# Antibody edits at the surface of a HEPN domain

The target is a HEPN domain-containing protein from Flavobacteriaceae, and the sequence may cover only one of its domains. The site is largely helical, combining the N-terminal stretch with a segment near the C-terminus. The binder is an antibody Fv.

Target sequence: MARKYLSQAKKELGKKEAFYIALEKALHNFLKAKLNIETSDISKEKITSLLEDRNIDAATINEFMEVLDDCDFARYTPTTNVMMQQEFDKAKQVITKIDKQL

Starting antibody: VH: QVQLQESGPGLVKPSQTLSLTCSFSGFSLSTSGVGVGWIRQPSGKGLEWLAHITSSDDKYYNPSLKSRLTISKDTSKNQVSLKITSVTAADTAVYFCARSLTLSLNLTDWGQGTLVTVSS VL: DIQMTQSTSSLSASVGDRVTITCRASQDDDIDVSWYQQKPGKAVKLLIYYDSHLQSGVPSRFSGSGSGTDYTLTISSLQQEDFATYFCLQDNGETATFGQGTKLEIK

This is the structural model for those sequences.
């Protein structure tokens, strides 16, 4: 289930800007599907609170928010193909953990 | 330069425990997302994935063999070990270790393999 | 537990041929597929990862495609050095399974 949200990001691996745009969109689409709330226009503090209200553990929330932060700041940092692969796998893992805790 | 080398007993008697060590250089298991897995190949047969261990000490096993397998790591020695209990002739194979750079099993670097024969 | 089936165990081809090797997963369970080349006396080599991405240092004549249950490795113009055994590997985040392998032989 987690990978259907990430299919576009998987296609864009290796293309830094396109990958992080697709990854961020995938994370918000996942939250919209699971929380029934549009999250692309709200603060990260509010997203954290929404996940806490659903009893998602703090470590998992931190992992998710780290991936979101990386999407915001990707164009300002040097990024390798291996780093994008690691981010993609981290996103798969954290989405799966959240889904299991909901 | 990344290198992995398997070592094992060569010959093991049935019912004993097979112990294998993967010694590697050019990378560390302290790096997030990195892992080492074990794969075997009986003579003239295909590859069979056995187990995988990550830098965070997450362990994954082939379900058909899980009760007989134990994977472990020693990060300071750059080693990963595999034990297979209660061996039979069916465990005769070349054993490989291989590295992944991410949590996905994209096995980028492989050792050359070590033959283990299970015989009386 | 996901099975990967490589229905062709052996394939004969000539230099210059387009070759296609197919793997089928027993179910669509959020898998990633990678492809490997094995030659006697050489370390196993990763060719394709995440279904379709070419590994660094692998010639561009190799390509991967597929989604869901059906995955394909293609060699667009076979070279002498491409005669080898090819394996797919699925990984679903918990376990992994190789296909049975396809031996590519000179016709």
């Amino acid at each position: 289930m987690a990978r259907k949200y990430l299919s576009q990001a998987k296609k864009e691996l290796g293309k830094k800007e396109a990958f992080y745009i697709a990854l961020e969109k995938a994370l918000h689409n996942f939250l919209k599907a699971k929380l029934n709330i549009e999250t692309s226009d709200i603060s990260k503090e509010k997203i954290t609170s929404l996940l806490e209200d659903r009893n998602i553990d703090a470590a998992t929330i931190n992992e998710f928010m780290e991936v979101l932060d990386d999407c915001d700041f990707a164009r300002y940092t040097p990024t390798t193909n291996v780093m994008m692969q690691q981010e993609f796998d981290k996103a798969k893992q954290v989405i799966t953990k959240i889904d299991k805790q909901l | 330069q990344v290198q992995l080398q398997e070592s094992g007993p060569g010959l093991v008697k049935p019912s004993q425990t097979l112990s294998l060590t993967c010694s590697f250089s050019g990378f560390s298991l302290s790096t997030s997302g990195v892992g080492v897995g074990w794969i075997r190949q009986p003579s003239g047969k295909g590859l069979e994935w056995l187990a995988h261990i990550t830098s965070s000490d997450d362990k994954y096993y082939n379900p058909s063999l899980k009760s007989r397998l134990t994977i472990s790591k020693d990060t300071s020695k750059n080693q990963v070990s595999l034990k297979i209990t209660s061996v039979t002739a069916a465990d005769t194979a070349v054993y490989f270790c291989a590295r992944s750079l991410t949590l996905s099993l994209n096995l980028t670097d492989w050792g050359q393999g070590t033959l283990v024969t299970v015989s009386s | 537990d996901i099975q990967m089936t490589q229905s062709t165990s052996s394939l004969s081809a000539s230099v210059g041929d387009r070759v296609t090797i197919t793997c089928r997963a027993s179910q669509d369970d959020d898998i990633d597929v990678s492809w490997y080349q094995q030659k006697p006396g050489k370390a196993v080599k990763l060719l394709i990862y995440y279904d379709s991405h070419l590994q660094s240092g692998v010639p561009s004549r190799f390509s991967g495609s597929g989604s869901g249950t059906d995955y394909t490795l293609t060699i667009s113009s076979l070279q002498q050095e491409d005669f080898a055994t090819y394996f797919c590997l699925q990984d679903n985040g918990e376990t992994a399974t190789f296909g049975q392998g396809t031996k590519l032989e000179i016709k």

All structures here are computed, and each edit's effect is judged from the predicted interface rather than measured.

Heavy-chain residues carry the prefix H:, light-chain residues L:, and target residues none. Numbering is sequential along each chain, not by an antibody scheme. Each trial edits the best design so far, called the reference.

## CDR-H3 and the light-chain framework

Trial 1. What does H:Thr102Arg do? The CDR-H3 threonine rests against Gln85 and Gln86 and hydrogen-bonds to Asp89.

Result: The variant underperforms by a wide margin in silico, and the model cannot place it reliably. Arginine could in principle pair with Asp89, but it may be too long for a spot so close to the helix.

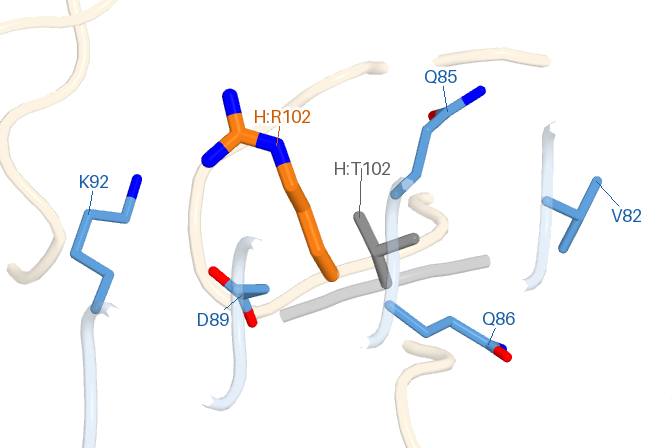
H:Thr102Arg near Gln85, Gln86 and Asp89, with the old side chain gray, the new one orange and target residues blue. Each close-up shows one of several predicted models, with close polar atoms joined by dashes; a bond that most other predictions lack is treated as absent in the text.

Trial 2. How does L:Tyr49Trp fare? This framework tyrosine lies against Gln85 and forms a hydrogen bond with it.

Result: A large predicted loss, with no dependable binding geometry. The bulkier indole may crowd the edge of the interface.

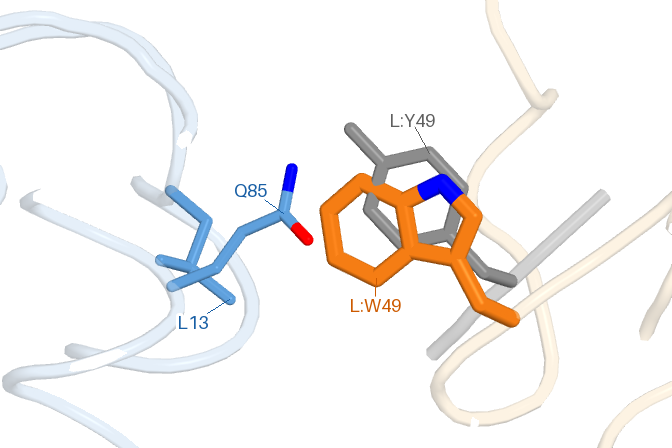
L:Tyr49Trp with Leu13 and Gln85.

Trial 3. What about L:Tyr49Leu, replacing the same tyrosine and its contacts with Gln85?

Result: Leucine is predicted to improve binding, and this design becomes the reference. It only grazes Gln85. Elsewhere, H:Leu103 reaches Lys90 and Gln93, and the L:Ile31 backbone bonds to Lys10, while H:Ser104 and L:His53 give up some contacts. A smaller side chain may let neighboring loops settle differently.

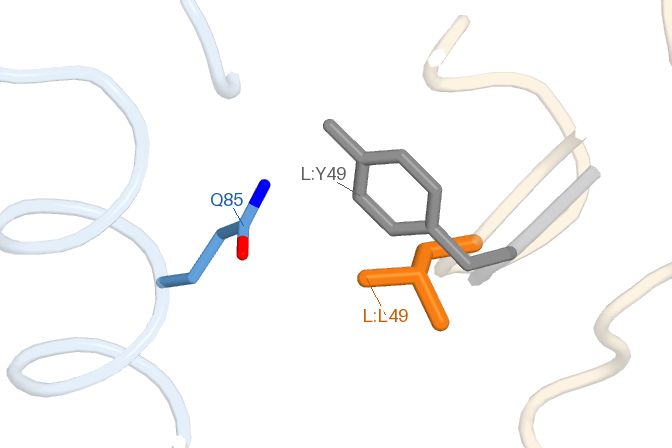
L:Tyr49Leu beside Gln85.

## The loops around Lys10 and Asp89

Trial 4. What follows from L:Asp32Pro? This CDR-L1 aspartate forms salt bridges with Arg3, Lys10 and Lys92, and also sits near the like-charged Asp89.

Result: Predicted binding falls sharply, and the antibody's placement becomes uncertain. Proline offers no polar side chain and restricts the backbone, which may distort the loop.

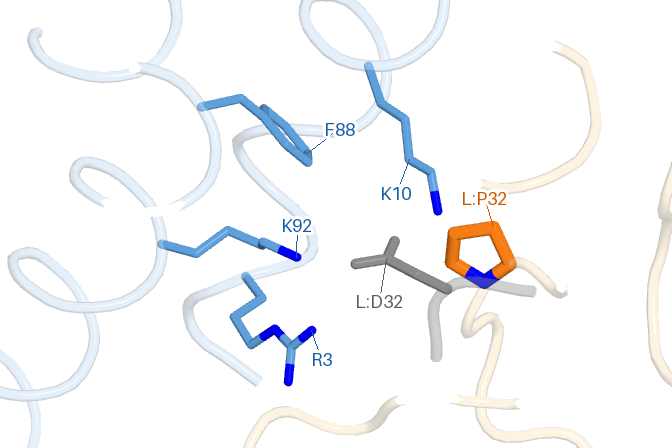
L:Asp32Pro near Arg3, Lys10 and Lys92, with the variant laid onto the earlier design's pose.

Trial 5. How does L:His53Lys compare? In the reference, this CDR-L2 histidine hydrogen-bonds to Gln85.

Result: It underperforms in silico. The lysine bonds to the Lys11 backbone instead. CDR-L1 rearranges too: L:Asp28 gains a salt bridge to Arg3, L:Asp32 loses its own, and L:Ile31 lets go of Lys10. Added positive charge beside Lys10 and Lys11 is a plausible cost.

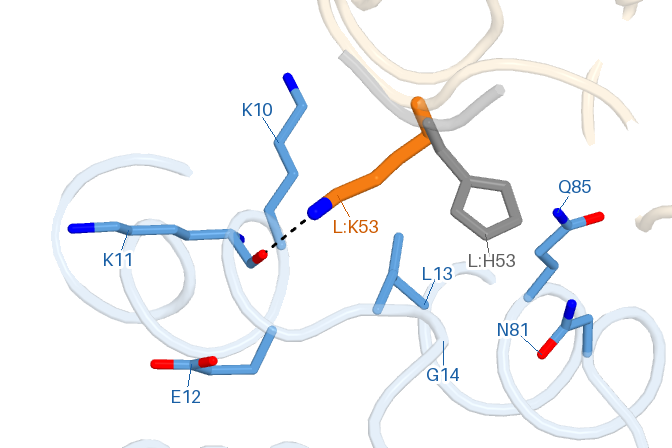
L:His53Lys with Lys10, Lys11, Leu13 and Gln85.

Trial 6. What is the effect of H:Ser104Pro? The serine's backbone hydrogen-bonds to Asp89.

Result: The edit is predicted to impair binding severely. Proline makes no lasting contact with the target, and H:Thr102 no longer rests on Gln86. Lacking a backbone NH, proline cannot donate a bond to the Asp89 carboxylate, which probably explains much of the loss.

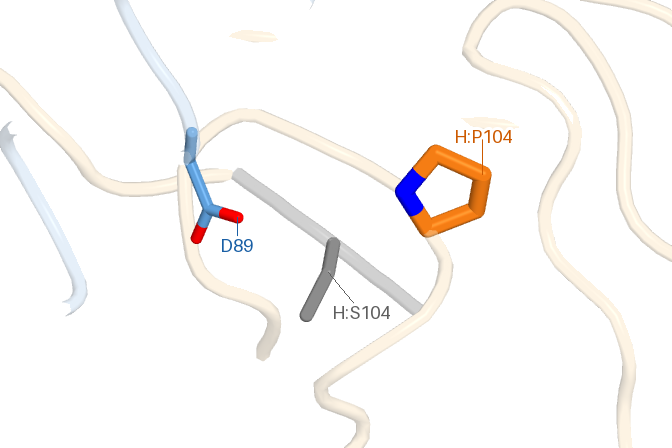
H:Ser104Pro beside Asp89.

Trial 7. What happens with L:Asp32Asn? The aspartate still pairs with Arg3, Lys10 and Lys92, close to Asp89.

Result: A large predicted gain makes this the new reference. Asparagine hydrogen-bonds to Lys10, H:Ser104 regains a bond to Asp89, and L:Asp28 forms a salt bridge with Arg3 as L:Asp30 loses some contact there. The neutral amide keeps aspartate's shape, and relief from repulsion by Asp89 seems to outweigh the lost salt bridges.

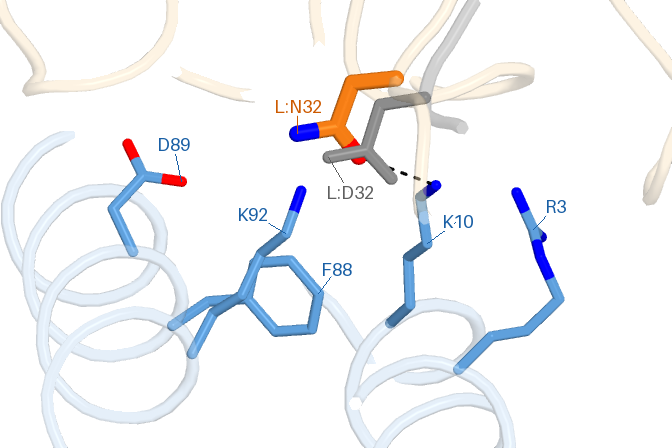
L:Asp32Asn among Arg3, Lys10, Asp89 and Lys92.

Trial 8. Where does L:Asn32Glu lead? The asparagine's contact is its hydrogen bond to Lys10.

Result: To a predicted loss. Glutamate forms salt bridges with Lys10 and Lys92, but the L:Ile31 bond to Lys10 disappears. Restoring negative charge near Asp89, on a longer side chain, may cost more than the ion pairs return.

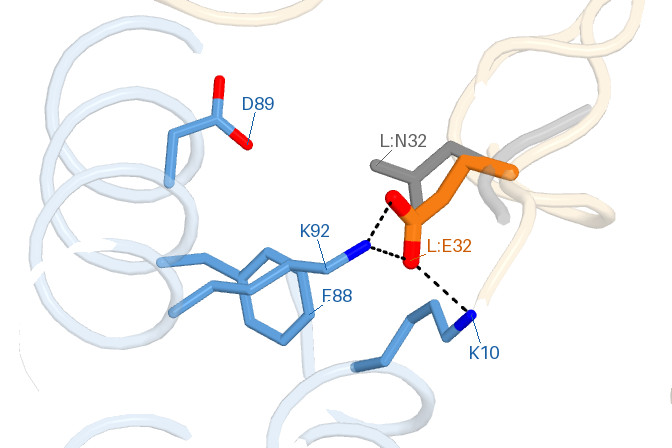
L:Asn32Glu with Lys10, Asp89 and Lys92.

Trial 9. What does H:Leu101Ala change? The CDR-H3 leucine packs against Val82, and its backbone bonds to Gln86.

Result: Alanine underperforms the reference in silico. The backbone bond survives, but the methyl group falls short of Val82, suggesting that this hydrophobic contact contributes.

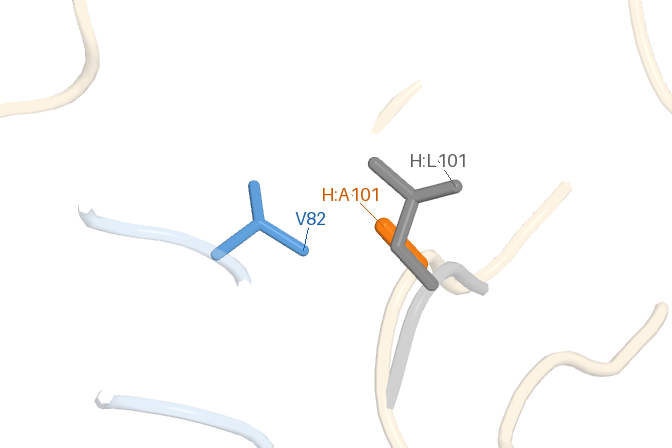
H:Leu101Ala beside Val82.

Trial 10. How does L:Asn32Arg fare in place of the asparagine bonded to Lys10?

Result: The predicted loss is large, and no trustworthy pose emerges. Although arginine would complement Asp89, it is bulky and would probably be repelled by Lys10 and Lys92. Of the residues tried here, a small neutral amide appears to suit the mixed charges best.

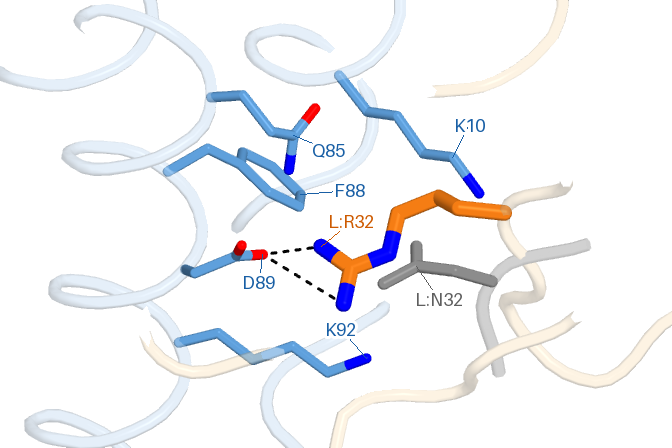
L:Asn32Arg with Lys10, Asp89 and Lys92.

## The rim by Gln85 and the target's N-terminus

Trial 11. What comes of L:Leu49Lys? The framework leucine makes only glancing contact with Gln85.

Result: Lysine is predicted to impair binding. It too just brushes Gln85, and L:Asn32 loses its bond to Lys10. Direct contacts explain little, but the variants at this position suggest a preference for a compact, uncharged side chain.

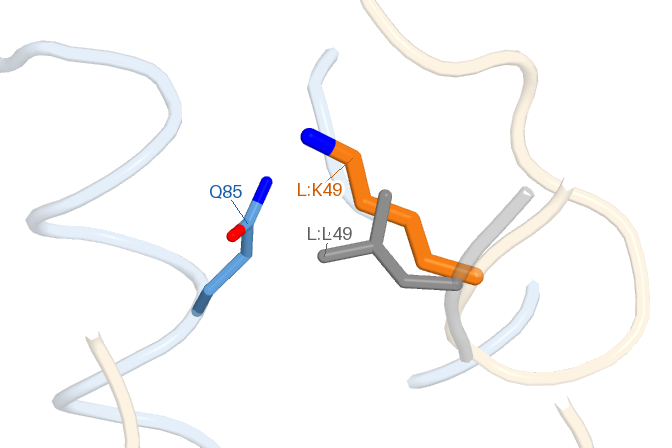
L:Leu49Lys beside Gln85.

Trial 12. What does L:Asp30Phe do? This CDR-L1 aspartate hydrogen-bonds to the backbone of Met1, Ala2 and Arg3 and touches Ala2, while its own backbone bonds to Lys92.

Result: It underperforms heavily in silico, and the antibody shifts on the target. The ring lies against Ala2, Arg3, Leu6, Ser7 and Phe88, but the bonds to the N-terminal backbone are gone. H:Leu101 leaves Val82 and Gln86, and H:Thr102 leaves Gln85. The new packing seems to come at the expense of the CDR-H3 fit.

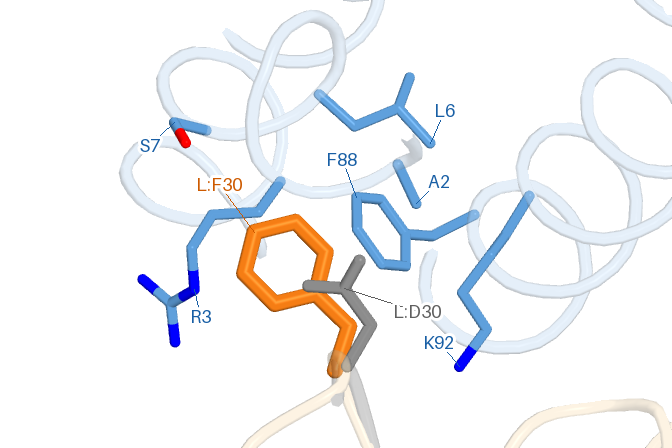
L:Asp30Phe with Ala2, Arg3, Leu6 and Phe88, the old binder laid onto the new pose.

Trial 13. And L:Asp30Glu, replacing the same aspartate at the backbone of Met1, Ala2 and Arg3?

Result: A predicted loss, though milder than with phenylalanine. Glutamate keeps the hydrogen bonds and adds packing against Met1 and Arg3, so the contacts do not explain the drop. Aspartate may cap the start of the helix with less flexibility to give up.

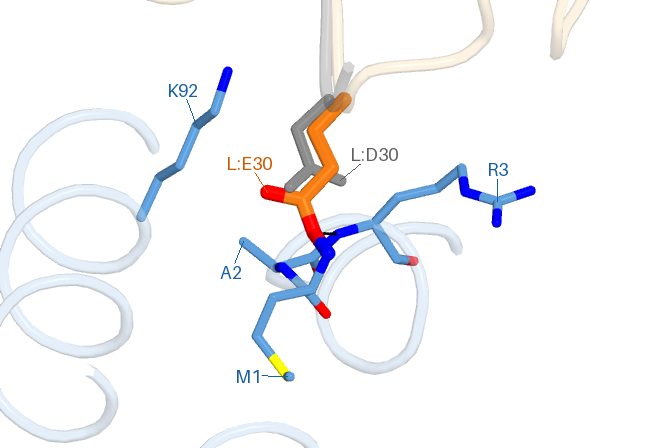
L:Asp30Glu with Met1, Ala2, Arg3 and Lys92.

## CDR-L3, CDR-L2 and CDR-H3

Trial 14. What is the effect of L:Gly93Leu? This CDR-L3 glycine has no persistent contact with the target.

Result: The variant outperforms the reference in silico and takes its place. Leucine packs against Lys92 and Gln93, while H:Leu103 loses contact with Gln93 and L:Asn32 loses its bond to Lys10. Covering the nonpolar stems of these long target side chains probably accounts for the gain.

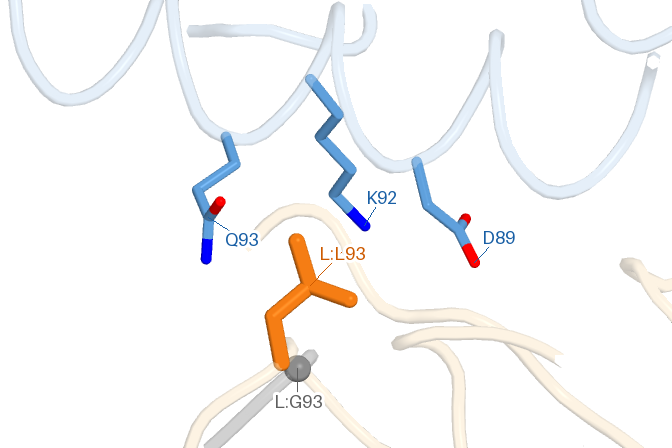
L:Gly93Leu with Asp89, Lys92 and Gln93.

Trial 15. How does L:Asp51Tyr compare? The CDR-L2 aspartate forms a salt bridge with Lys10.

Result: The edit is predicted to impair binding. Tyrosine only skims Lys10 and Gln85, and the antibody moves, pulling H:Leu101 off Val82 and Gln86 and H:Thr102 off Gln85. The salt bridge may help hold the orientation, though the ring's bulk could also cause the shift.

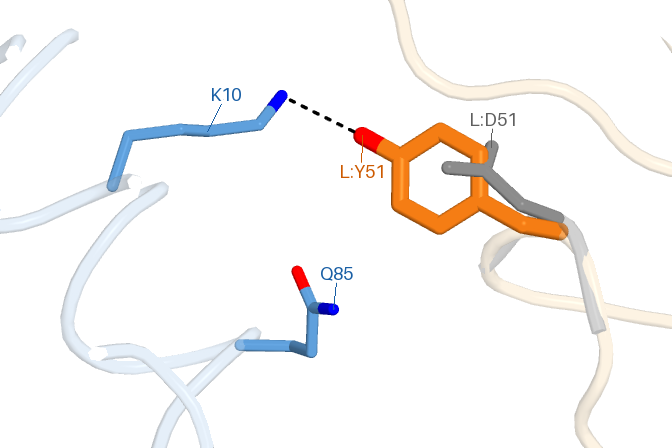
L:Asp51Tyr with Lys10 and Gln85, the old binder laid onto the new pose.

Trial 16. What happens with H:Leu101Pro? The leucine still rests on Val82, with its backbone bonded to Gln86.

Result: Predicted binding is essentially unchanged, so the reference stays. Proline keeps both contacts, and L:Asn32 regains its bond to Lys10. Unlike alanine, the ring reaches Val82, and the backbone bond presumably uses the carbonyl, which proline retains.

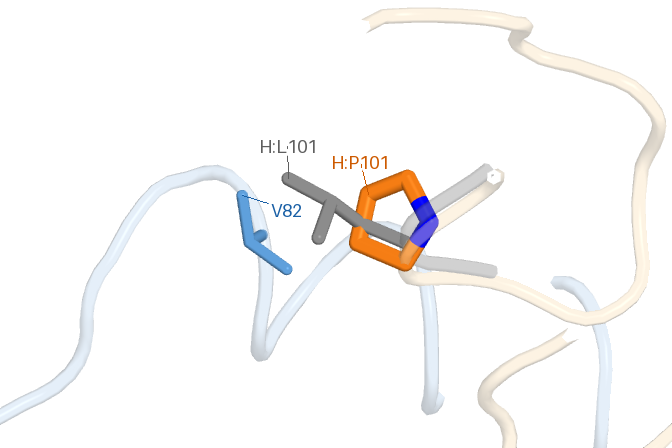
H:Leu101Pro beside Val82.

## The complex as a whole

The best design carries L:Tyr49Leu, L:Asp32Asn and L:Gly93Leu, with the heavy chain unchanged. It far outperforms the starting antibody in silico, and its interface is predicted with confidence.

Final antibody: VH: QVQLQESGPGLVKPSQTLSLTCSFSGFSLSTSGVGVGWIRQPSGKGLEWLAHITSSDDKYYNPSLKSRLTISKDTSKNQVSLKITSVTAADTAVYFCARSLTLSLNLTDWGQGTLVTVSS VL: DIQMTQSTSSLSASVGDRVTITCRASQDDDINVSWYQQKPGKAVKLLILYDSHLQSGVPSRFSGSGSGTDYTLTISSLQQEDFATYFCLQDNLETATFGQGTKLEIK

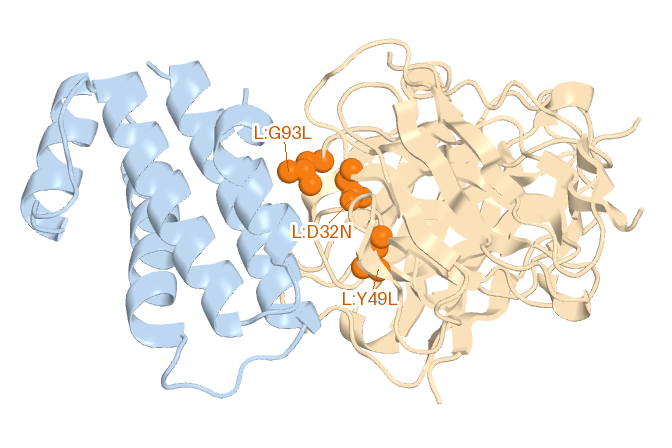
The final complex, with the target pale blue, the binder pale orange and side chains that differ from the start as orange spheres.

## What this target wants from a binder

The predictions favor an interface centered on Asp89, which takes hydrogen bonds from H:Thr102, H:Leu103, H:Ser104 and L:Tyr50. That calls for a compact polar side chain at H:102 and a free backbone NH at H:104. At H:101, a nonpolar side chain should reach Val82, as leucine and proline both do. L:Tyr50, never edited, also spans Lys10, Leu13, Gln85 and Phe88.

Around the basic N-terminal stretch, the modelled interface uses aspartates: L:Asp28 at Arg3, L:Asp30 at the start of the helix and L:Asp51 at Lys10. At L:32, close to Asp89, neutral asparagine is favored over either charge, even without a steady contact in the final model. Histidine is preferred to lysine at L:53, and leucine suits both L:49 and L:93, the latter covering Lys92 and Gln93.

The predictions argue against positive charge at H:102, L:32, L:49 or L:53, proline at H:104 or L:32, and aromatic rings at L:30, L:49 or L:51. More contacts alone are no guide: several variants add salt bridges or packing and still lose predicted binding.